# Fitting a nanobody to an acidic patch on a cytochrome c family protein

The site on this cytochrome c family protein from Pseudomonadota mixes hydrophobic helical surface with aspartates and glutamates. A nanobody binding there has to cover the nonpolar side chains while accommodating carboxylates that are costly to strip of water.

Target sequence: MKRLVFIAGGGAALIGAALYAYTTVSAETDRVVLKDTDPVIVALGASVYEANCASCHGANLEGQANWRSPDEDGRLPAPPHDETGHTWHHDGDTLFRLTKYGTGALIGDPDYASNMPIYEGVLSDEEIIAVLSYIKSTWPDDVRARHDEMENRQ

Starting nanobody: QVQLVETGGGLVQAGGSLRLSCVASGGTFSDFIMGWFRQAPGKERDFVAGILVRLGRTYYQDSVKGRFTISRDNAKNTVYLQMNSLKPEDTAVYYCKALTNLLGRRRGDEDVWGRGTLVTVSS

Here is the predicted structure of the unmutated complex.
């Protein structure tokens, strides 16, 4: 019941039905799904990764040394994007929002300090989806399959 | 239903130029991400160049940067590959490819390939 408001009295039922119809029509939510098997988007993503990501996350997606420990300024180094990191633990939509809006916006902490840029206004939505699709395309088959299963539960 | 038709292949001498065309029919062309791929005999199909049609943003395999240019003509629903300074190793069948469903919709992507056009670069 907590996600649905069943505020019903006899006379309020028509208003409730109208609000329900309005919210279902207005609550269109398209979630980002990665396209790691499409060669044209993966090729775009590789180019975006080289230009925007590789300097911190590594040309081989290996991340920075000691990435689990905050640096001197209390900021985390760039984690791996390969199977040894945590990237594959998140669905495509979460990764997209993280990349576009930053960690602070995602966790509701506008003061969160991060070394990773916020890409809103820098990369298009297509380019963000492409780079994430490229990253996923590099994962071992079993990791990609587990991530596919997570994405398909949408 | 989206279809892609390549034209412009042929025989050309090394150092020469050729322009390939890929005409798309169906779908909404501005939503497409399109690219050129090539397959030399006995080789796998390799990426050459791509374009985000909506933004006109282009990207290239390193071996063709500076020699090849991908472009689009929205009025003709057409993507071009201008190939300059051609080398014998550019000899391949060139395929046009489109991704027609990118942004966050469910699945049901439409991966569309053309039939290819042969480019032969003689030494």
């Amino acid at each position: 019941m907590k996600r649905l408001v069943f505020i019903a009295g006899g006379g309020a039922a028509l208003i409730g039905a109208a609000l329900y119809a309005y919210t279902t029509v207005s609550a269109e939510t398209d979630r980002v799904v990665l396209k790691d098997t499409d060669p044209v988007i993966v090729a775009l993503g590789a180019s975006v990764y080289e230009a925007n990501c590789a300097s911190c996350h590594g040309a081989n997606l290996e991340g920075q040394a000691n990435w689990r420990s905050p640096d001197e300024d209390g900021r985390l180094p760039a984690p791996p994007h390969d199977e040894t990191g945590h990237t594959w633990h998140h669905d495509g939509d979460t990764l997209f929002r993280l990349t576009k809006y930053g960690t602070g916006a995602l966790i509701g902490d506008p003061d969160y300090a991060s070394n990773m840029p916020i890409y809103e206004g820098v990369l298009s939505d297509e380019e963000i989806i492409a780079v994430l699709s490229y990253i996923k395309s590099t994962w071992p088959d079993d990791v990609r399959a587990r991530h596919d299963e997570m994405e398909n539960r949408q | 239903q989206v279809q892609l038709v390549e034209t412009g292949g042929g025989l050309v001498q090394a150092g020469g130029s050729l322009r390939l065309s890929c005409v798309a029919s169906g779908g909404t062309f501005s939503d497409f991400i399109m690219g050129w791929f090539r397959q030399a005999p006995g080789k796998e199909r390799d990426f050459v160049a791509g374009i985000l049609v909506r933004l006109g943003r282009t990207y290239y395999q390193d071996s063709v940067k500076g020699r090849f240019t991908i472009s689009r003509d929205n009025a003709k629903n057409t993507v071009y590959l201008q190939m300059n300074s051609l080398k014998p190793e550019d000899t391949a069948v060139y395929y046009c490819k489109a991704l027609t469903n990118l942004l966050g919709r469910r699945r049901g992507d439409e991966d569309v390939w053309g039939r290819g056009t042969l480019v032969t670069v003689s030494s």

Every structure, and every gain, loss or tie described here, was computed rather than measured. Numbering is sequential along each chain and follows no antibody scheme.

## 1. I33V/D111S

I33V/D111S in the binder, compared with the starting design, produced tighter predicted binding. In CDR1, isoleucine had touched target V40, and valine touched both V40 and I41. In CDR3, D111 had sat close to target D38, whereas serine hydrogen-bonded to it. Relieving that repulsion plausibly helped, though either substitution could have contributed. This mutant became the running best.

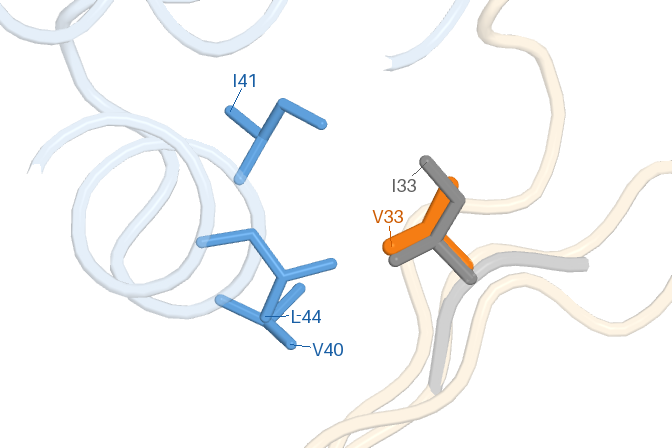
I33V beside target V40, I41 and L44, with the old side chain gray, the new one orange and target residues blue. Here and below, any dashes link polar atoms that lie close in one sampled model; the text follows the consensus of the predictions, so the two can differ.

## 2. Y59S/R106K

Edited by Y59S/R106K, the binder was predicted to bind less strongly. Y59 in CDR2 had lain against target L44, V48 and E127, hydrogen-bonding to E127. Serine kept L44 and bonded to the target's A43 backbone, but lost V48 and E127, probably for lack of reach. CDR3 position 106 only grazed the target with either residue.

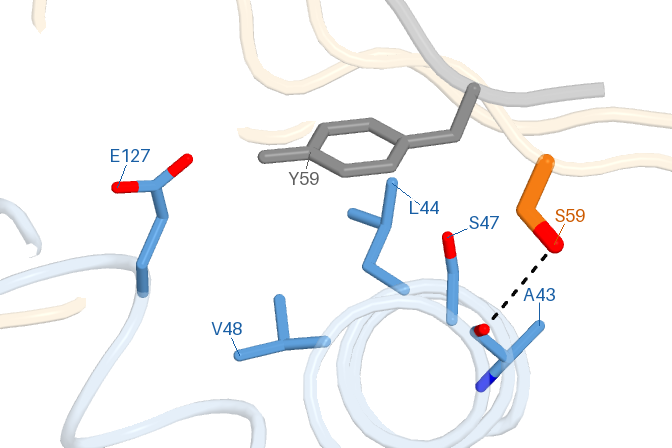
Y59S with target A43, L44, V48 and E127.

## 3. Y59L/L102R

Carrying Y59L/L102R, the binder was expected to attach far less firmly, and no reliable pose emerged. Leucine lacked Y59's hydroxyl for target E127, while arginine put a charge where CDR3's L102 had met target I41, E126 and I129. Either could have been responsible.

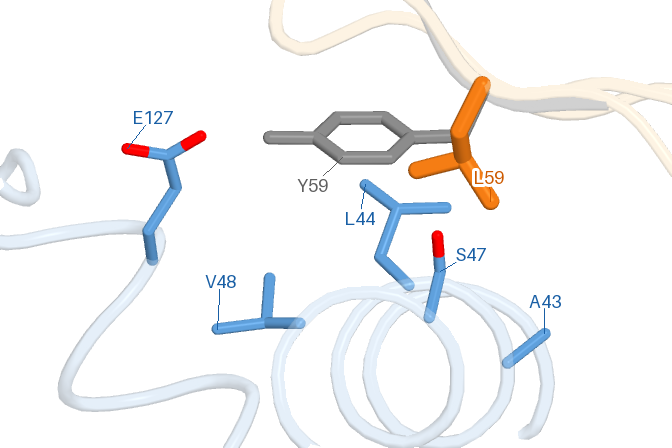
Y59L laid onto the earlier design's pose, with target L44, V48 and E127.

## 4. L55D/D109E

L55D/D109E produced looser predicted binding than the running best. L55 in CDR2 had brushed target S124 and E126, and aspartate brushed only S124. In CDR3, E109 lost D109's unfavorable proximity to target D38 and made no lasting contact. Binder V33 also lost target V40. Added negative charge may have hurt, but these contacts did not settle the cause.

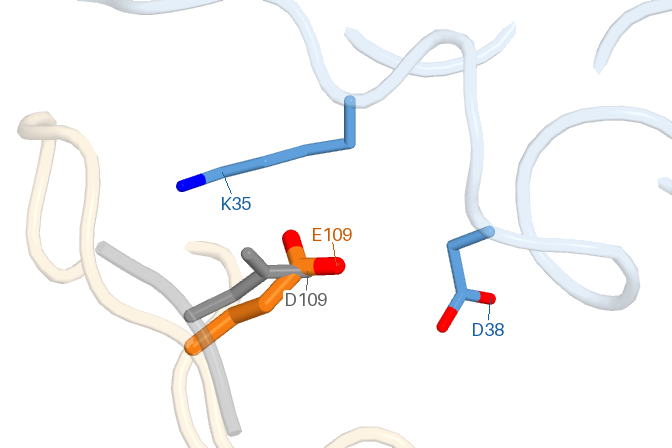
D109E with target K35 and D38.

## 5. L52H/L103N

With L52H/L103N, the binder was predicted to bind far less strongly and could not be placed with confidence. L52 in CDR2 had rested on target L44, E126 and E127, and L103 in CDR3 on D125 and E126. Polar replacements probably spoiled packing at one or both positions.

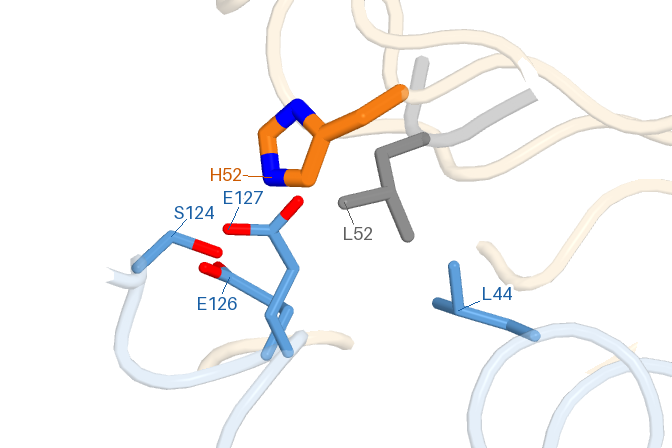
L52H with target L44, E126 and E127.

## 6. S30R/E110D

Carrying S30R/E110D, the binder was expected to attach about as firmly as before. CDR1 position 30 had no steady contact either way, and in CDR3, D110 merely grazed target K35, where E110 had held nothing. Although binder R105 gained a hydrogen bond to the target's T29 backbone, the running best stayed unchanged.

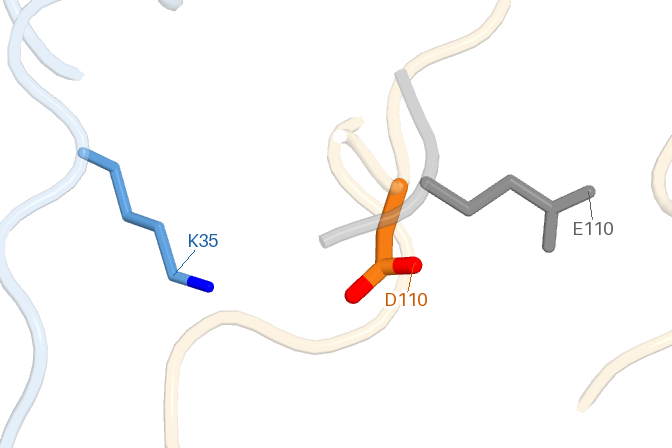
E110D with target K35.

## 7. V33Y/Y59H

V33Y/Y59H produced far looser predicted binding, without a trustworthy pose. Tyrosine may have been too bulky for valine's place against target V40 and I41, and histidine may have been a poor stand-in for Y59 across L44, V48 and E127.

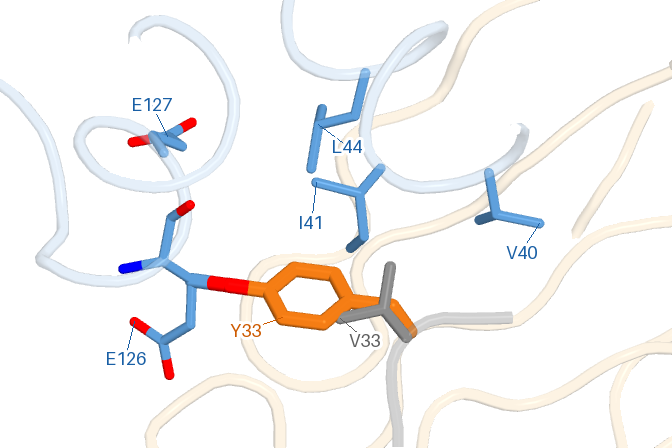
V33Y with target V40, I41 and L44.

## 8. L52Q/K97E

Edited by L52Q/K97E, the binder was predicted to bind far less strongly, again with no dependable pose. K97 in CDR3 had formed a salt bridge with target D38 and lain against P39 and V40, so glutamate would presumably repel its former partner. Glutamine also made the contact with target L44 more polar.

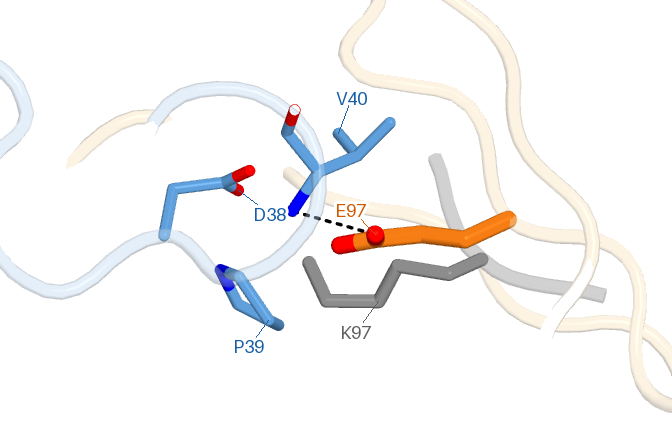
K97E with target D38, P39 and V40.

## 9. L52I/L99I

Carrying L52I/L99I, the binder was expected to attach more firmly. I52 kept leucine's contacts with target L44, E126 and E127. In CDR3, I99 kept target D38 and I41 but let go of K35. The contacts did not explain the gain, though β-branching may have improved the fit or stiffened the loops. This mutant became the running best.

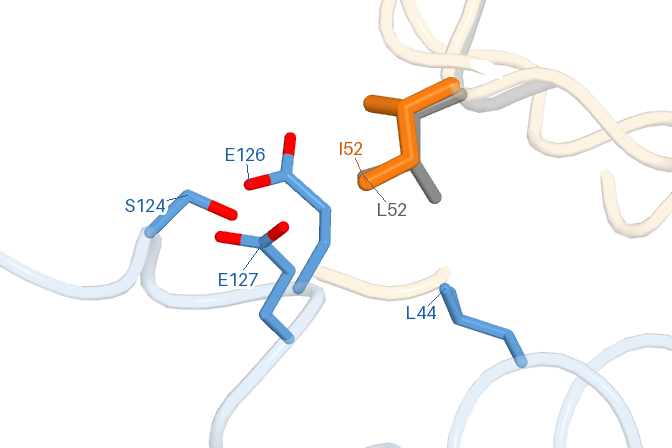
L52I with target L44, E126 and E127.

## 10. I52D/K97L

I52D/K97L produced far looser predicted binding and no credible pose. Aspartate put a negative charge where I52 had touched target L44, E126 and E127, while leucine could not reproduce K97's polar link to target D38.

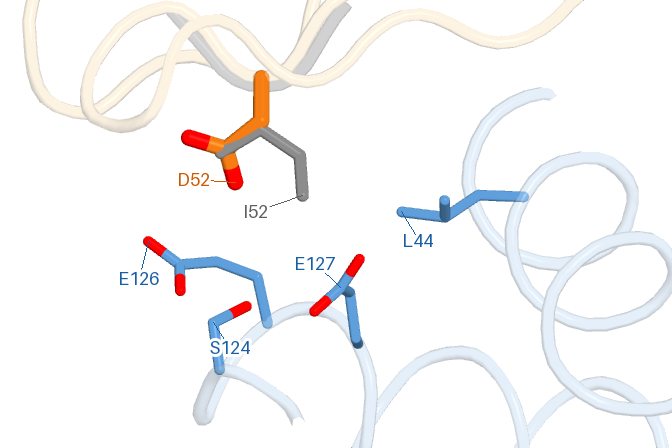
I52D laid onto the earlier design's pose, with target L44, E126 and E127.

## 11. L55P/R57P

With L55P/R57P, the binder was predicted to bind far less strongly, and its placement was uncertain. L55 had made only glancing contact, but R57 had formed a salt bridge with target E127. The prolines removed that charge and may also have distorted CDR2.

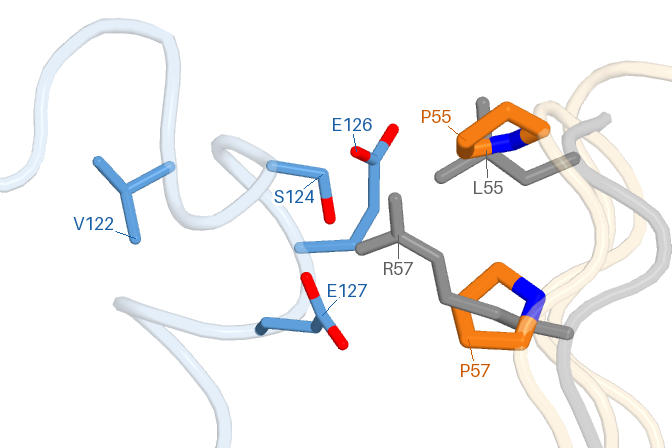
L55P/R57P with target S124, E126 and E127.

## 12. R54H/L55F

Carrying R54H/L55F, the binder was expected to attach far less firmly, with no convincing pose. Histidine, shorter and mostly neutral, was unlikely to preserve the salt bridge from CDR2's R54 to target E126. Phenylalanine added bulk where L55 had skimmed target S124 and E126.

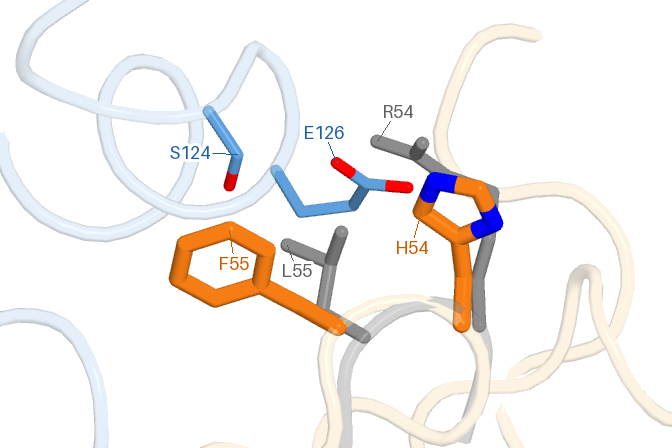
R54H/L55F with target S124 and E126.

## 13. K97Y/G104K

K97Y/G104K produced tighter predicted binding than the running best. Tyrosine exchanged the salt bridge to target D38 for a hydrogen bond and packed against D38, P39 and V40, suggesting that position 97 did not need a charge. In CDR3, G104 had made no steady contact, and lysine only brushed target T29, although its added charge may have helped. Both substitutions were carried forward.

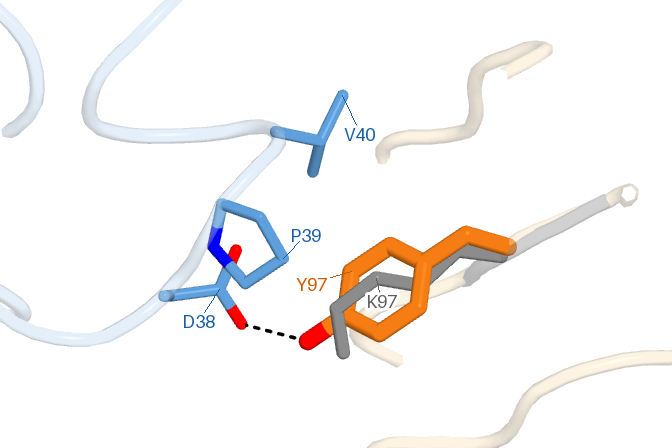
K97Y with target D38, P39 and V40.

## 14. L55R/Y97F

Edited by L55R/Y97F, the binder was predicted to bind far less strongly. Lacking the hydroxyl, F97 lost target D38 and P39, retaining only V40. R55 went beyond leucine's light touch, bonding to the target's G121 backbone and resting on S124. The pose shifted, pulling binder F37 off target P39 and binder V33 off I41. Either losing the hydroxyl or adding the arginine could have driven that shift.

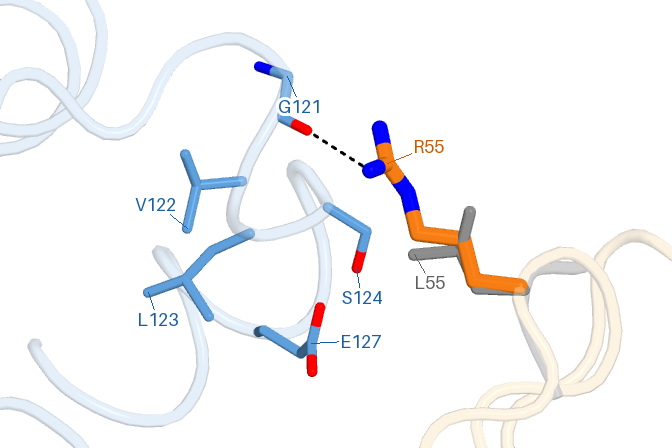
L55R with target G121, V122 and S124, the old binder laid onto the new pose.

## 15. Y59H/R105K

Carrying Y59H/R105K, the binder was expected to attach far less firmly. Histidine kept tyrosine's contact with target L44 and hydrogen bond to E127, adding one to S47, but no longer packed on E127. In CDR3, K105 traded arginine's contacts with target R31 and V32 for D30, and binder R106 lost target T29. Lost packing may have mattered, but it hardly explained so large a drop.

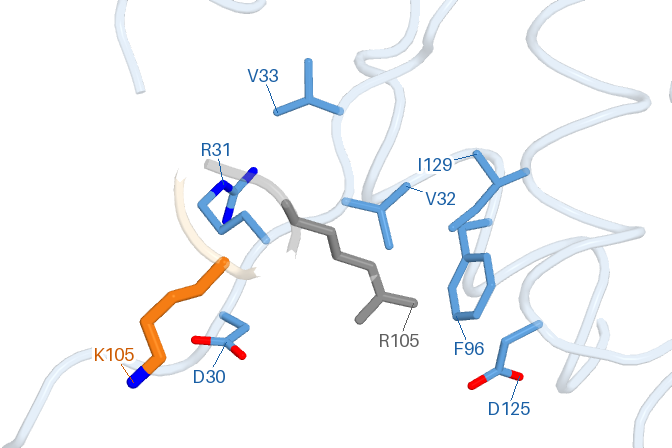
R105K with target D30, R31 and V32.

## 16. L102A/L103I

L102A/L103I produced roughly equivalent predicted binding. Alanine gave up leucine's packing on target I41, E126 and I129, but its backbone hydrogen-bonded to target K35. I103 kept target D125 and E126, reached I129 and formed a main-chain hydrogen bond with target V33. These gains may have offset the losses, and the running best was retained.

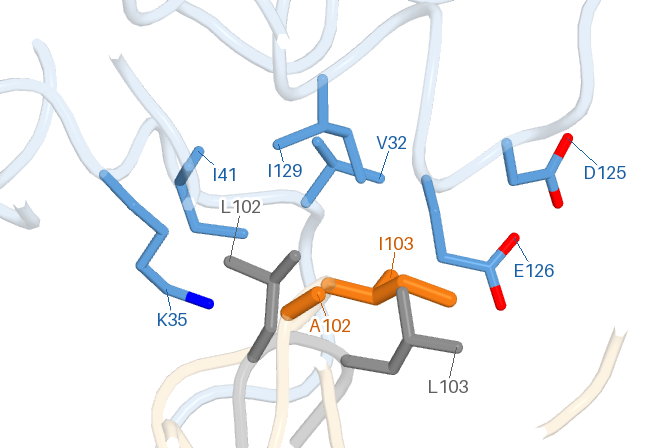
L102A/L103I with target K35, I41, D125, E126 and I129.

## The final design

The best design was mutant 13, carrying I33V/L52I/K97Y/L99I/G104K/D111S. It was predicted to bind far more tightly than the start, with a confidently modelled interface.

Final nanobody: QVQLVETGGGLVQAGGSLRLSCVASGGTFSDFVMGWFRQAPGKERDFVAGIIVRLGRTYYQDSVKGRFTISRDNAKNTVYLQMNSLKPEDTAVYYCYAITNLLKRRRGDESVWGRGTLVTVSS

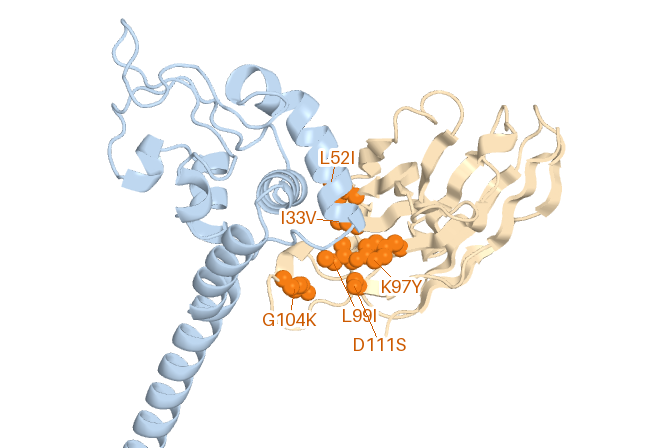
The whole final complex, with the target pale blue, the binder pale orange and side chains differing from the start as orange spheres.

## What this target wants

The predictions favored compact aliphatic side chains on the target's hydrophobic helix: binder V33 on V40 and I41, I52 on L44, and I99 on I41. Framework F37, F47 and W113 covered target P39, V40 and A43, but were never varied. Binder positions 102 and 103 tolerated a nonpolar reshuffle.

Around the carboxylates, the predictions favored hydrogen-bond donors and positive charge: binder Y97 and S111 for target D38, R54 for E126, and R57 and Y59 for E127. Position 97 appeared to need a donor that could also pack, as tyrosine or lysine could.

The modelled losses argued against polar residues at binder position 52, bulk at 33, prolines in CDR2, acids facing target D38, and replacing R54, L55 or Y59. Because every substitution came with a partner, these preferences remain inferences.